# Fitting a minibinder to an HTH crp-type domain-containing protein

The surface this binder covers on its target, an HTH crp-type domain-containing protein, runs along a helix near the C-terminus and onto a neighboring patch from the N-terminal region. The helix exposes hydrophobic side chains flanked by charges, while the patch is largely acidic.

Target sequence: MEKSMLLEIVGDSIENRVIDFLIEGVGIDYTKKDIADNSGISRPTLYKIFPKLVKQNIIKTTRTIGRVQLYSINTENEKVKALLKLEEFLIKKSFEEIEIKPRLKI

Starting binder, 68 residues: QKEFYKKLAKALAKYSPRRRKRFLEYAEKKVEEMLKKNGASEELESKLEIIRAFKKELEEEEEEEKAQ

Backbone model:
């Protein structure tokens, strides 16, 4: 599986795979099942680390549909804000590399 | 403009659909800003058309996924 540019910078850990998926889907909420499936980790693995991410306010609860709780990245968390800015920067540099840096030799 | 098309496609291949959308939105904004600063430019207008074509294709893929 090819790592995202964000994961290459922050490191490919189980926690960071979850965070990377939720950053990709900023503004969307998900069930725990969706988070595990899209992060490429098992549900038991997710359940082990998930309480910490919620306690640290990196992940927040959003709504309940029936008895199913949904979650999203917490855009009010300062660490999350910094990650979102890094994500934005990486996208900008990627485009600038194809548009702004022609092969020029002095 | 074949070179720009190829470079853009290569860069987009590194991204998931949502990140491709963000990339293309940024790219469109930058080229539009360049057009405002530099005035009419056939090169920049061609790049803008290519970017918008990728955006349209991505939107069509999203609509197909919703329909399934």
């Amino acid at each position: 599986m090819e790592k995202s540019m964000l994961l290459e910078i922050v490191g490919d850990s189980i926690e960071n795979r979850v965070i990377d998926f939720l950053i990709e889907g900023v503004g969307i909420d998900y069930t725990k099942k969706d988070i595990a499936d899209n992060s490429g980790i098992s549900r038991p693995t997710l359940y082990k680390i998930f309480p910490k991410l919620v306690k640290q306010n990196i992940i927040k609860t959003t709504r309940t549909i029936g008895r199913v709780q949904l979650y999203s990245i917490n855009t009010e968390n300062e660490k999350v804000k910094a990650l979102l800015k890094l994500e934005e920067f990486l996208i900008k540099k990627s485009f600038e590399e194809i548009e702004i840096k022609p092969r020029l030799k002095i | 403009q074949k070179e720009f098309y190829k470079k853009l496609a290569k860069a987009l291949a590194k991204y998931s659909p949502r990140r491709r959308k963000r990339f293309l939105e940024y790219a469109e904004k930058k080229v539009e800003e360049m057009l405002k600063k530099n005035g009419a430019s056939e090169e920049l207008e061609s790049k803008l058309e290519i970017i918008r074509a990728f955006k349209k294709e991505l939107e069509e893929e999203e609509e197909e996924e919703k329909a399934q």

The binder's first two helices lie against the target's I91, F95 and I98, and the start of helix 2 faces the target's D20, E24 and E87. All structures and effects on binding here are computed estimates, untested by experiment. Each variant is compared with the parent sequence, meaning the best design so far, and every change is to the binder.

## S16G and R18Q

What happens with S16G, in the loop before helix 2, and R18Q, just inside that helix? The variant ranks better and becomes the parent sequence. G16 hydrogen-bonds to the target's E24 through backbone, replacing the serine's bond. Q18 keeps the arginine's packing against the target's E24 and I28 and adds a backbone hydrogen bond to E24. Together they may seat this turn more snugly.

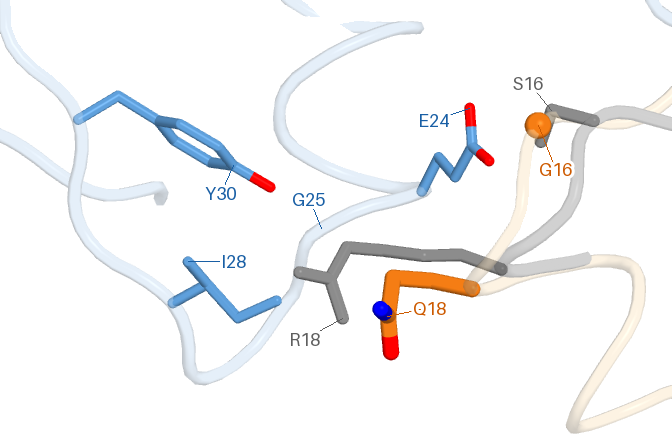
S16G and R18Q near the target's E24, G25 and I28, with old side chains gray, new ones orange and target residues blue. Only one of the repeated predictions is pictured each time, with dashes for its possible hydrogen bonds; only those that persist from model to model count as bonds in the text.

## F4I, A11G, G16E and I51M

How do F4I and A11G in helix 1 fare with G16E in the loop and I51M in helix 3? They rank far worse, with no reliable bound arrangement. In the parent sequence, F4 and I51 both rest on the target's F95, and A11 grazes its I98. Reshaping that cover could be costly, as could a helix-loosening glycine or a glutamate beside the target's E24.

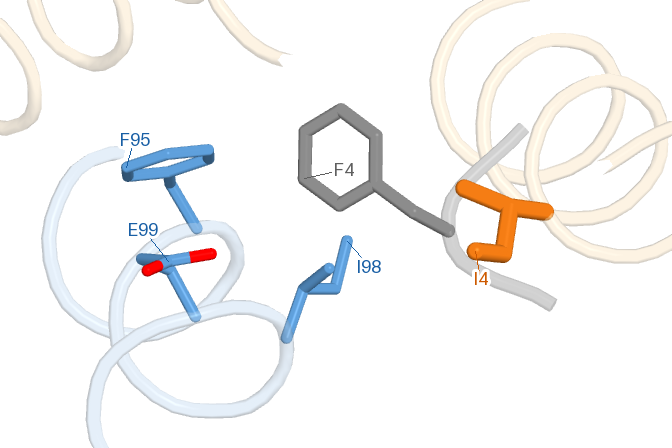
F4I, overlaid on the parent's pose, with the target's F95, I98 and E99.

## K30R and M34R

What do two arginines in helix 2, K30R and M34R, accomplish? The ranking is about the same, and neither is kept. R30 lies against the target's F95 as the lysine did. R34 retains the methionine's packing on the target's E99 and adds a salt bridge, perhaps too exposed to water to count for much.

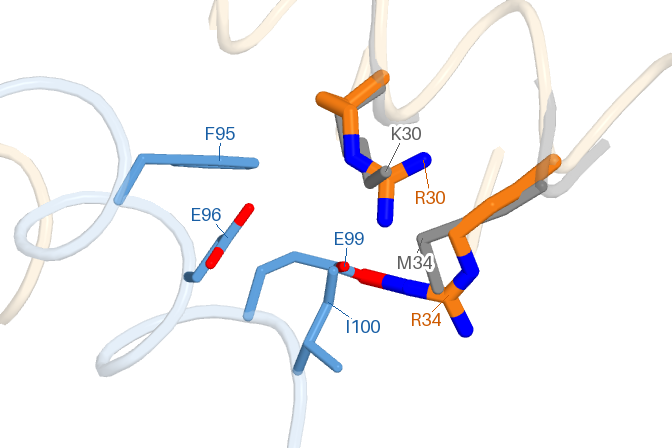
K30R and M34R beside the target's F95, E96 and E99.

## F4V, L8F, Y26Q and I51S

What follows from combining F4V, L8F, Y26Q and I51S across the three helices? The set is expected to hurt badly, and the model cannot place the binder with confidence. All four original residues touch the target's F95, and Y26 also hydrogen-bonds to its E96. Three replacements are smaller or more polar, which probably dismantles the hydrophobic enclosure.

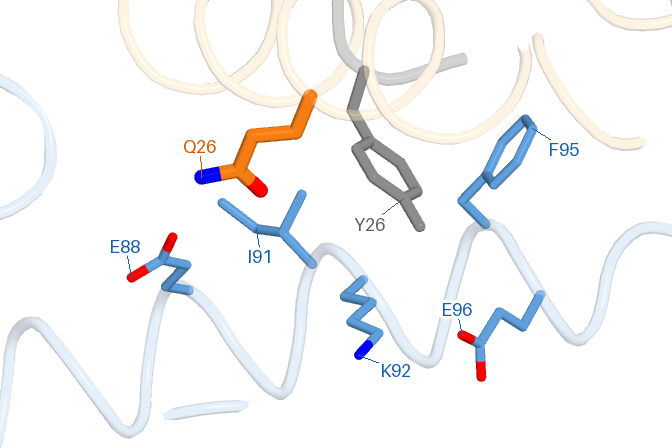
Y26Q with the target's K92, F95 and E96.

## L8F and A27S

Where does L8F in helix 1 lead when paired with A27S in helix 2? This variant ranks worse. F8 reaches the target's I98 as well as F95, and S27 still touches F95, but the binder's F4 loses its contact with that ring. The larger F8 may displace its neighbor, or serine's hydroxyl may suit the nonpolar site poorly.

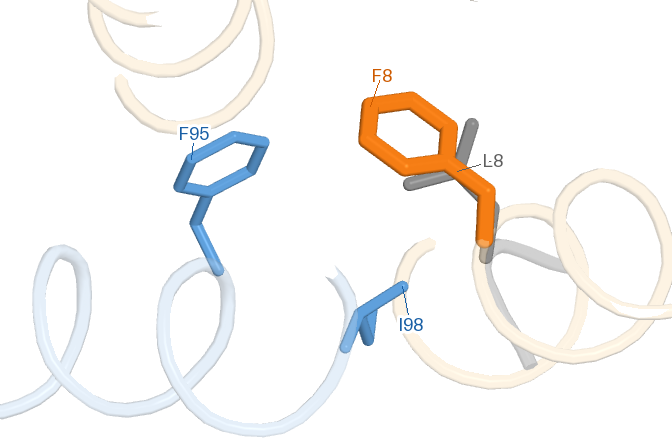
L8F next to the target's F95 and I98.

## K7F, Y15H, F23L and A27H

How does the binder respond to K7F, Y15H, F23L and A27H? It ranks far worse and has no dependable docked position. Originally, K7 in helix 1 leans on the target's I98 and the loop's Y15 on its M5, while F23 and A27 in helix 2 meet its F95. Shrinking F23 while enlarging A27 plausibly spoils the fit, though all four changes are suspects.

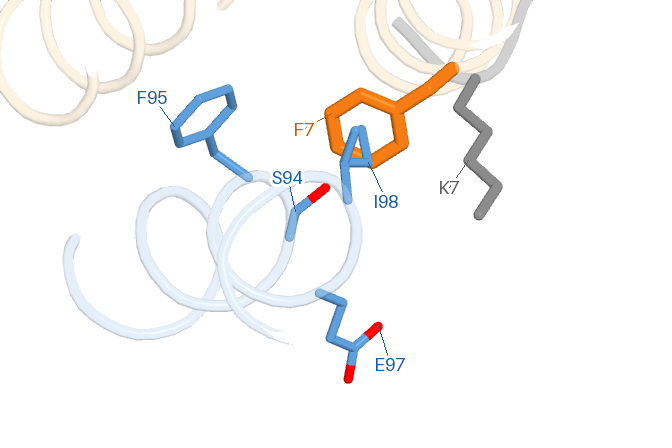
K7F, superimposed on the parent's pose, near the target's S94, F95 and I98.

## R19K and F23L

What is the effect of two conservative changes in helix 2, R19K and F23L? They are expected to hurt considerably. R19 forms salt bridges with the target's D20, E24 and E87; lysine loses the E24 bridge and a hydrogen bond to D20's backbone. L23 keeps the target's I91 and F95 but no longer reaches S94. Preserving charge and hydrophobicity seems insufficient when shape changes.

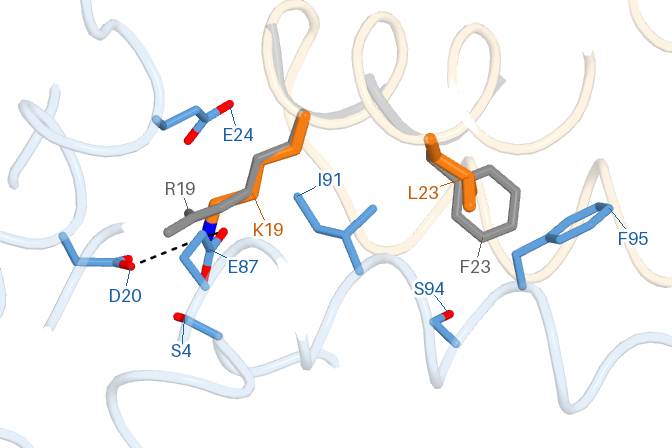
R19K and F23L with the target's D20, E24, E87, I91, S94 and F95.

## K7E and R19K

And if R19K is joined by K7E in helix 1? The pair ranks far worse. E7 stays on the target's I98 and gains a salt bridge to its K101, but K19 bridges only to E87, giving up D20 and E24. The likely cost is the lost arginine, whose broad guanidinium group can engage several carboxylates more readily than lysine's amine.

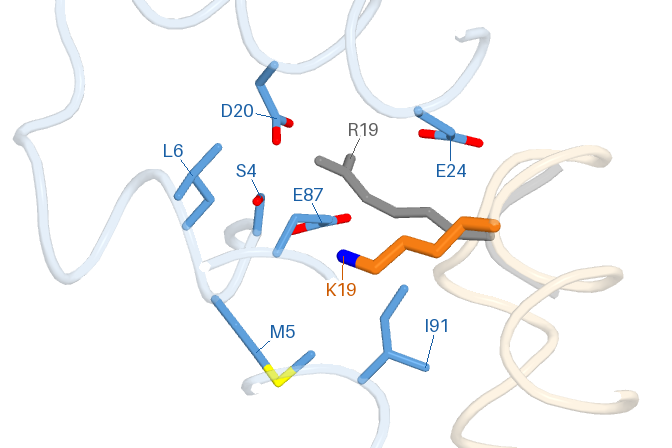
R19K among the target's D20, E24 and E87.

## L8E, R19H, Y26V and K47R

What comes of L8E, R19H, Y26V and K47R together? The result ranks far worse, and no convincing complex emerges. Histidine is shorter than R19 and mostly neutral, a poor match for the target's acidic cluster. L8E puts charge where leucine met the target's F95, and Y26V removes a ring from that same site. K47R, in helix 3, preserves the charge that paired with the target's E99.

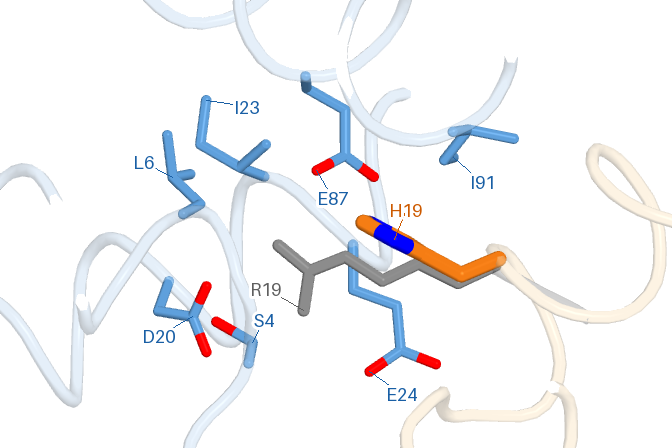
R19H, laid onto the parent's pose, with the target's D20, E24 and E87.

## K7D, K30R, V31T and M34R

How do K30R and M34R perform alongside K7D and V31T? This combination is expected to help, and all four enter the parent sequence. D7 keeps the contact with the target's I98 and forms a salt bridge to its K101. R30 and R34 now both bridge to the target's E99, while T31 only brushes F95, which valine packed against. Since the arginines alone were neutral, the gain probably needs K7D, V31T or both.

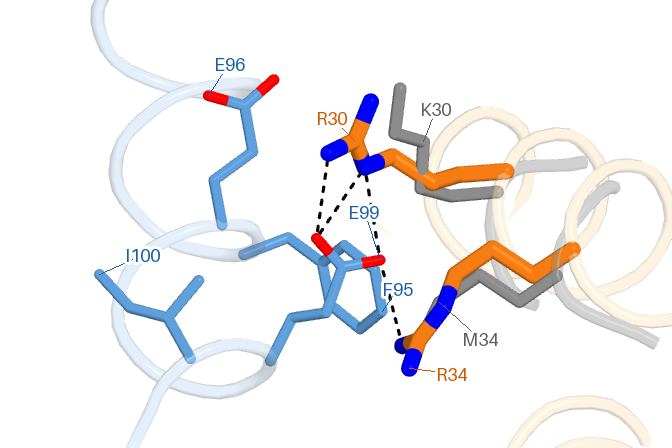
K30R and M34R facing the target's F95, E96 and E99.

## P17N, Q18Y, R22A and F23Q

What if the start of helix 2 takes P17N, Q18Y, R22A and F23Q? The design ranks far worse, leaving its placement uncertain. P17 and Q18 sit by the target's E24. Alanine cannot reproduce R22's bonds to the target's E87 and E24 backbone, and glutamine is a polar substitute for F23's ring on I91 and F95. Polar and hydrophobic anchoring probably both suffer.

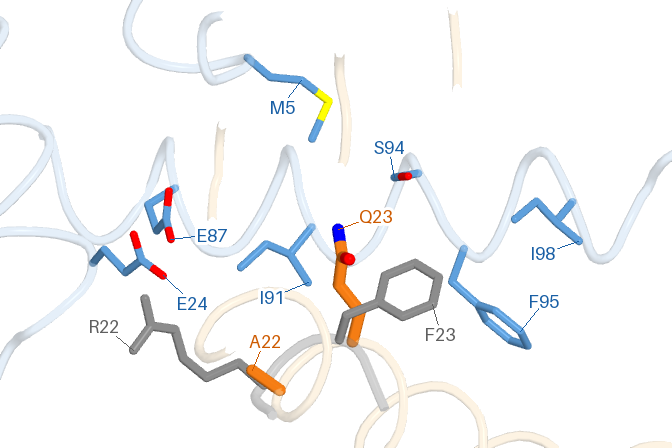
F23Q and R22A, overlaid on the parent's pose, with the target's E24, E87, I91 and F95.

## E3D, F4W, D7K and Y26A

How do E3D, F4W and D7K in helix 1 combine with Y26A? They are expected to hurt substantially. W4 still covers the target's F95 and I98, but K7 loses the bridge to its K101, and D3 loses a faint touch on R103. A26 gives up tyrosine's packing on the target's F95 and hydrogen bond to E96. The losses at binder positions 7 and 26 seem the likeliest causes.

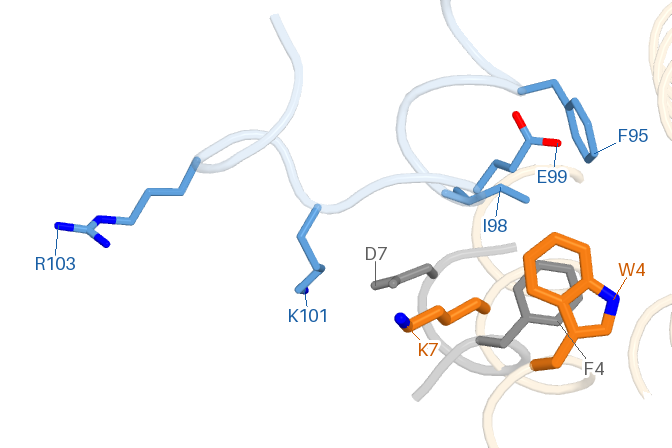
F4W and D7K near the target's F95, I98 and K101.

## F4R, A13V, Y15F and R34Q

What do F4R, A13V, Y15F and R34Q do to the design? It ranks far worse. R4 leaves the target's F95 and I98, and the binder's D7 loses its contacts too, suggesting that helix 1 shifts away. F15 keeps the target's M5 and gains I91 but cannot hydrogen-bond to S94. Q34 drops the bridge to the target's E99, and position 13 remains off the interface.

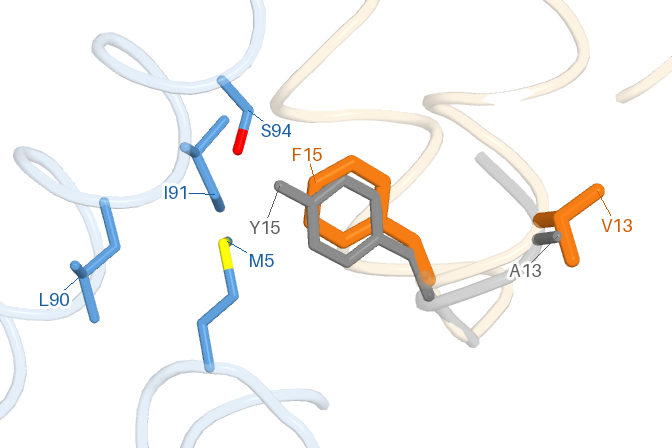
Y15F and A13V with the target's M5, I91 and S94.

## A13L and A27L

What happens when two alanines become leucines, A13L in helix 1 and A27L in helix 2? The pair ranks far worse, without a trustworthy binding position. A27 sits directly against the target's F95, where leucine may not fit. A13 makes no lasting target contact, but an effect on the binder's own fold cannot be excluded.

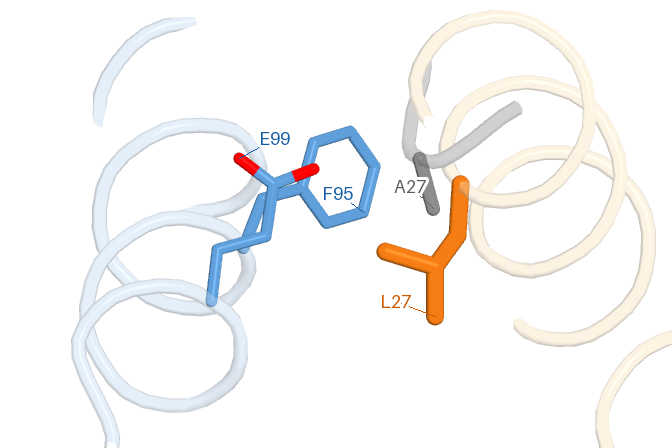
A27L beside the target's F95 and E99.

## P17N, R22H, F23W and I51M

How does the set P17N, R22H, F23W and I51M compare? It is expected to hurt a great deal. W23 adds contact with the target's I98 and a hydrogen bond to S94, yet the binder's F4 and L8 come off F95, possibly crowded out. H22 loses arginine's bonds to the target's E24 and E87. N17 and M51 contact much what their predecessors did.

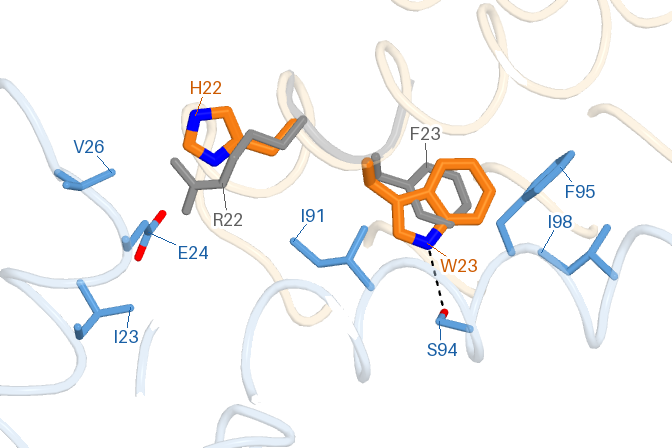
F23W and R22H with the target's E24, I91, S94, F95 and I98.

## K36R and E43D

What difference do K36R in helix 2 and E43D in helix 3 make? The ranking hardly moves, so the parent sequence stands. Neither residue at position 36 steadily touches the target, and the shorter D43 loses only a glancing contact with the target's R103. Both changes preserve charge at the margins, which may explain the tolerance.

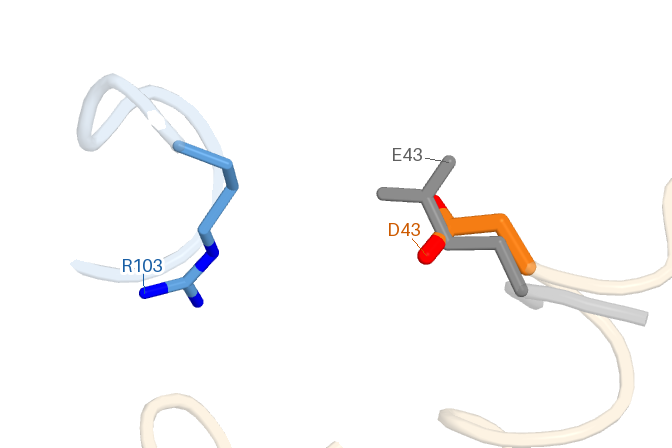
E43D and the target's R103.

## D7N, R22I, A27V and R30K

Where do D7N, R22I, A27V and R30K leave the binder? It ranks far worse, and the modeled complex is unreliable. D7N and R22I remove the charges that paired with the target's K101 and E87. Valine adds bulk against the target's F95, and lysine may not match R30's reach to E99. Their separate effects are unknown.

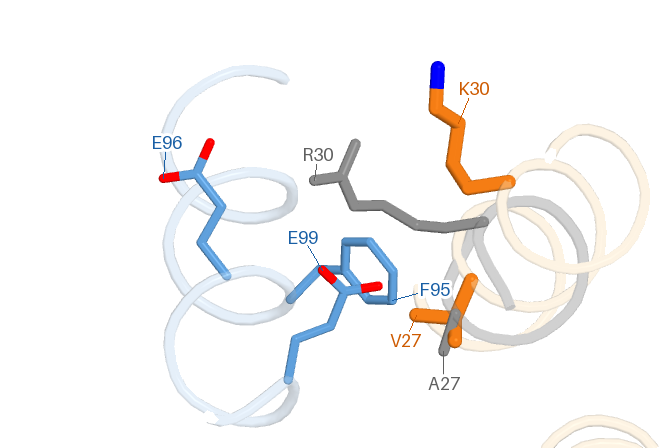
R30K and A27V by the target's F95, E96 and E99.

## L8K, Y15L, R19K and R30Y

What results from L8K, Y15L, R19K and R30Y? The variant ranks far worse, with no well-defined way of docking. L8K brings charge to the target's F95 and I98, Y15L removes the hydroxyl that bonded to its S94, and R30Y cannot form the salt bridge to its E99. R19K again alters the acidic cluster's partner, though never in isolation.

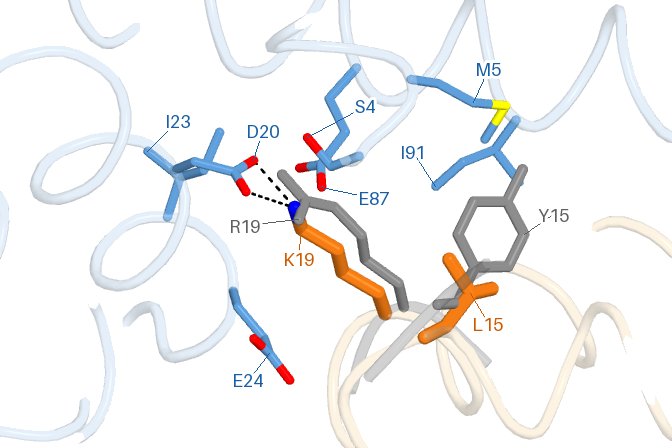
R19K and Y15L with the target's M5, D20, E24 and E87.

## E3G, L8V, Y15M and K36R

How does the binder fare with E3G, L8V, Y15M and K36R? The changes are expected to help, and all are kept. G3 makes a backbone hydrogen bond to the target's R103, which glutamate only grazed, and the binder's K47 no longer sits close to that like charge. V8 keeps the target's I98 but releases F95. M15 loses tyrosine's hydrogen bond to the target's S94 and only skims M5, while R36 stays off the interface. The improvement around R103 may outweigh these losses, but the contacts do not settle it.

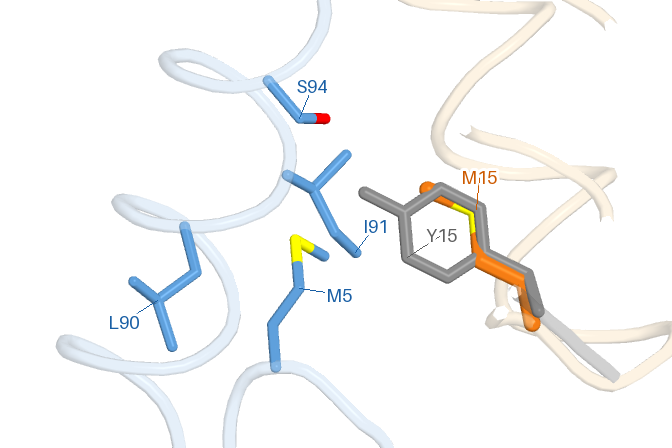
Y15M near the target's M5, I91 and S94.

## What this target asks of a binder

That last variant is the best overall, ranking far better than the start with a confidently predicted interface. It carries E3G, K7D, L8V, Y15M, S16G, R18Q, K30R, V31T, M34R and K36R.

Final sequence: QKGFYKDVAKALAKMGPQRRKRFLEYAEKRTEERLRKNGASEELESKLEIIRAFKKELEEEEEEEKAQ

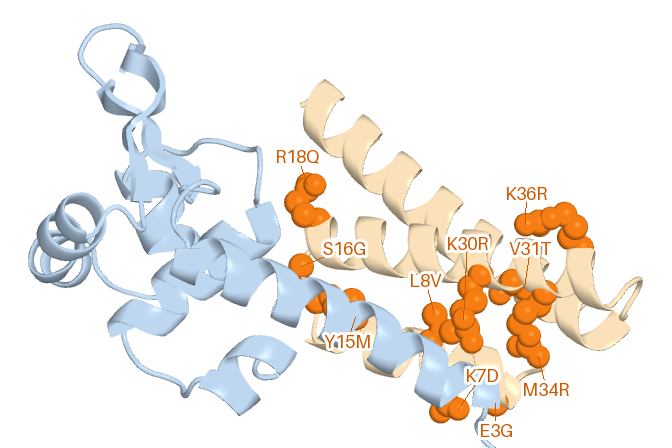
The final complex, with the target pale blue, the binder pale orange and side chains that differ from the start as orange spheres.

The predictions favor a close hydrophobic fit around the target's I91, F95 and I98, supplied by the binder's F4, F23, Y26 and I51, with a small alanine at 27 and a modest aliphatic residue at 8. They also favor arginines at binder positions 19 and 22 for the target's D20, E24 and E87, with G16 and Q18 supporting backbone hydrogen bonds to E24.

At the other end, the preferred binder offers R30 and R34 to the target's E99, D7 to its K101 and R103, and G3's backbone to R103. Because changes came in groups, these preferences are inferences. They argue against replacing the binder's R19 or R22, enlarging A27, or putting charge in place of the hydrophobic residues at 4 and 8, and against gaining a contact at the expense of the existing fit around the target's F95.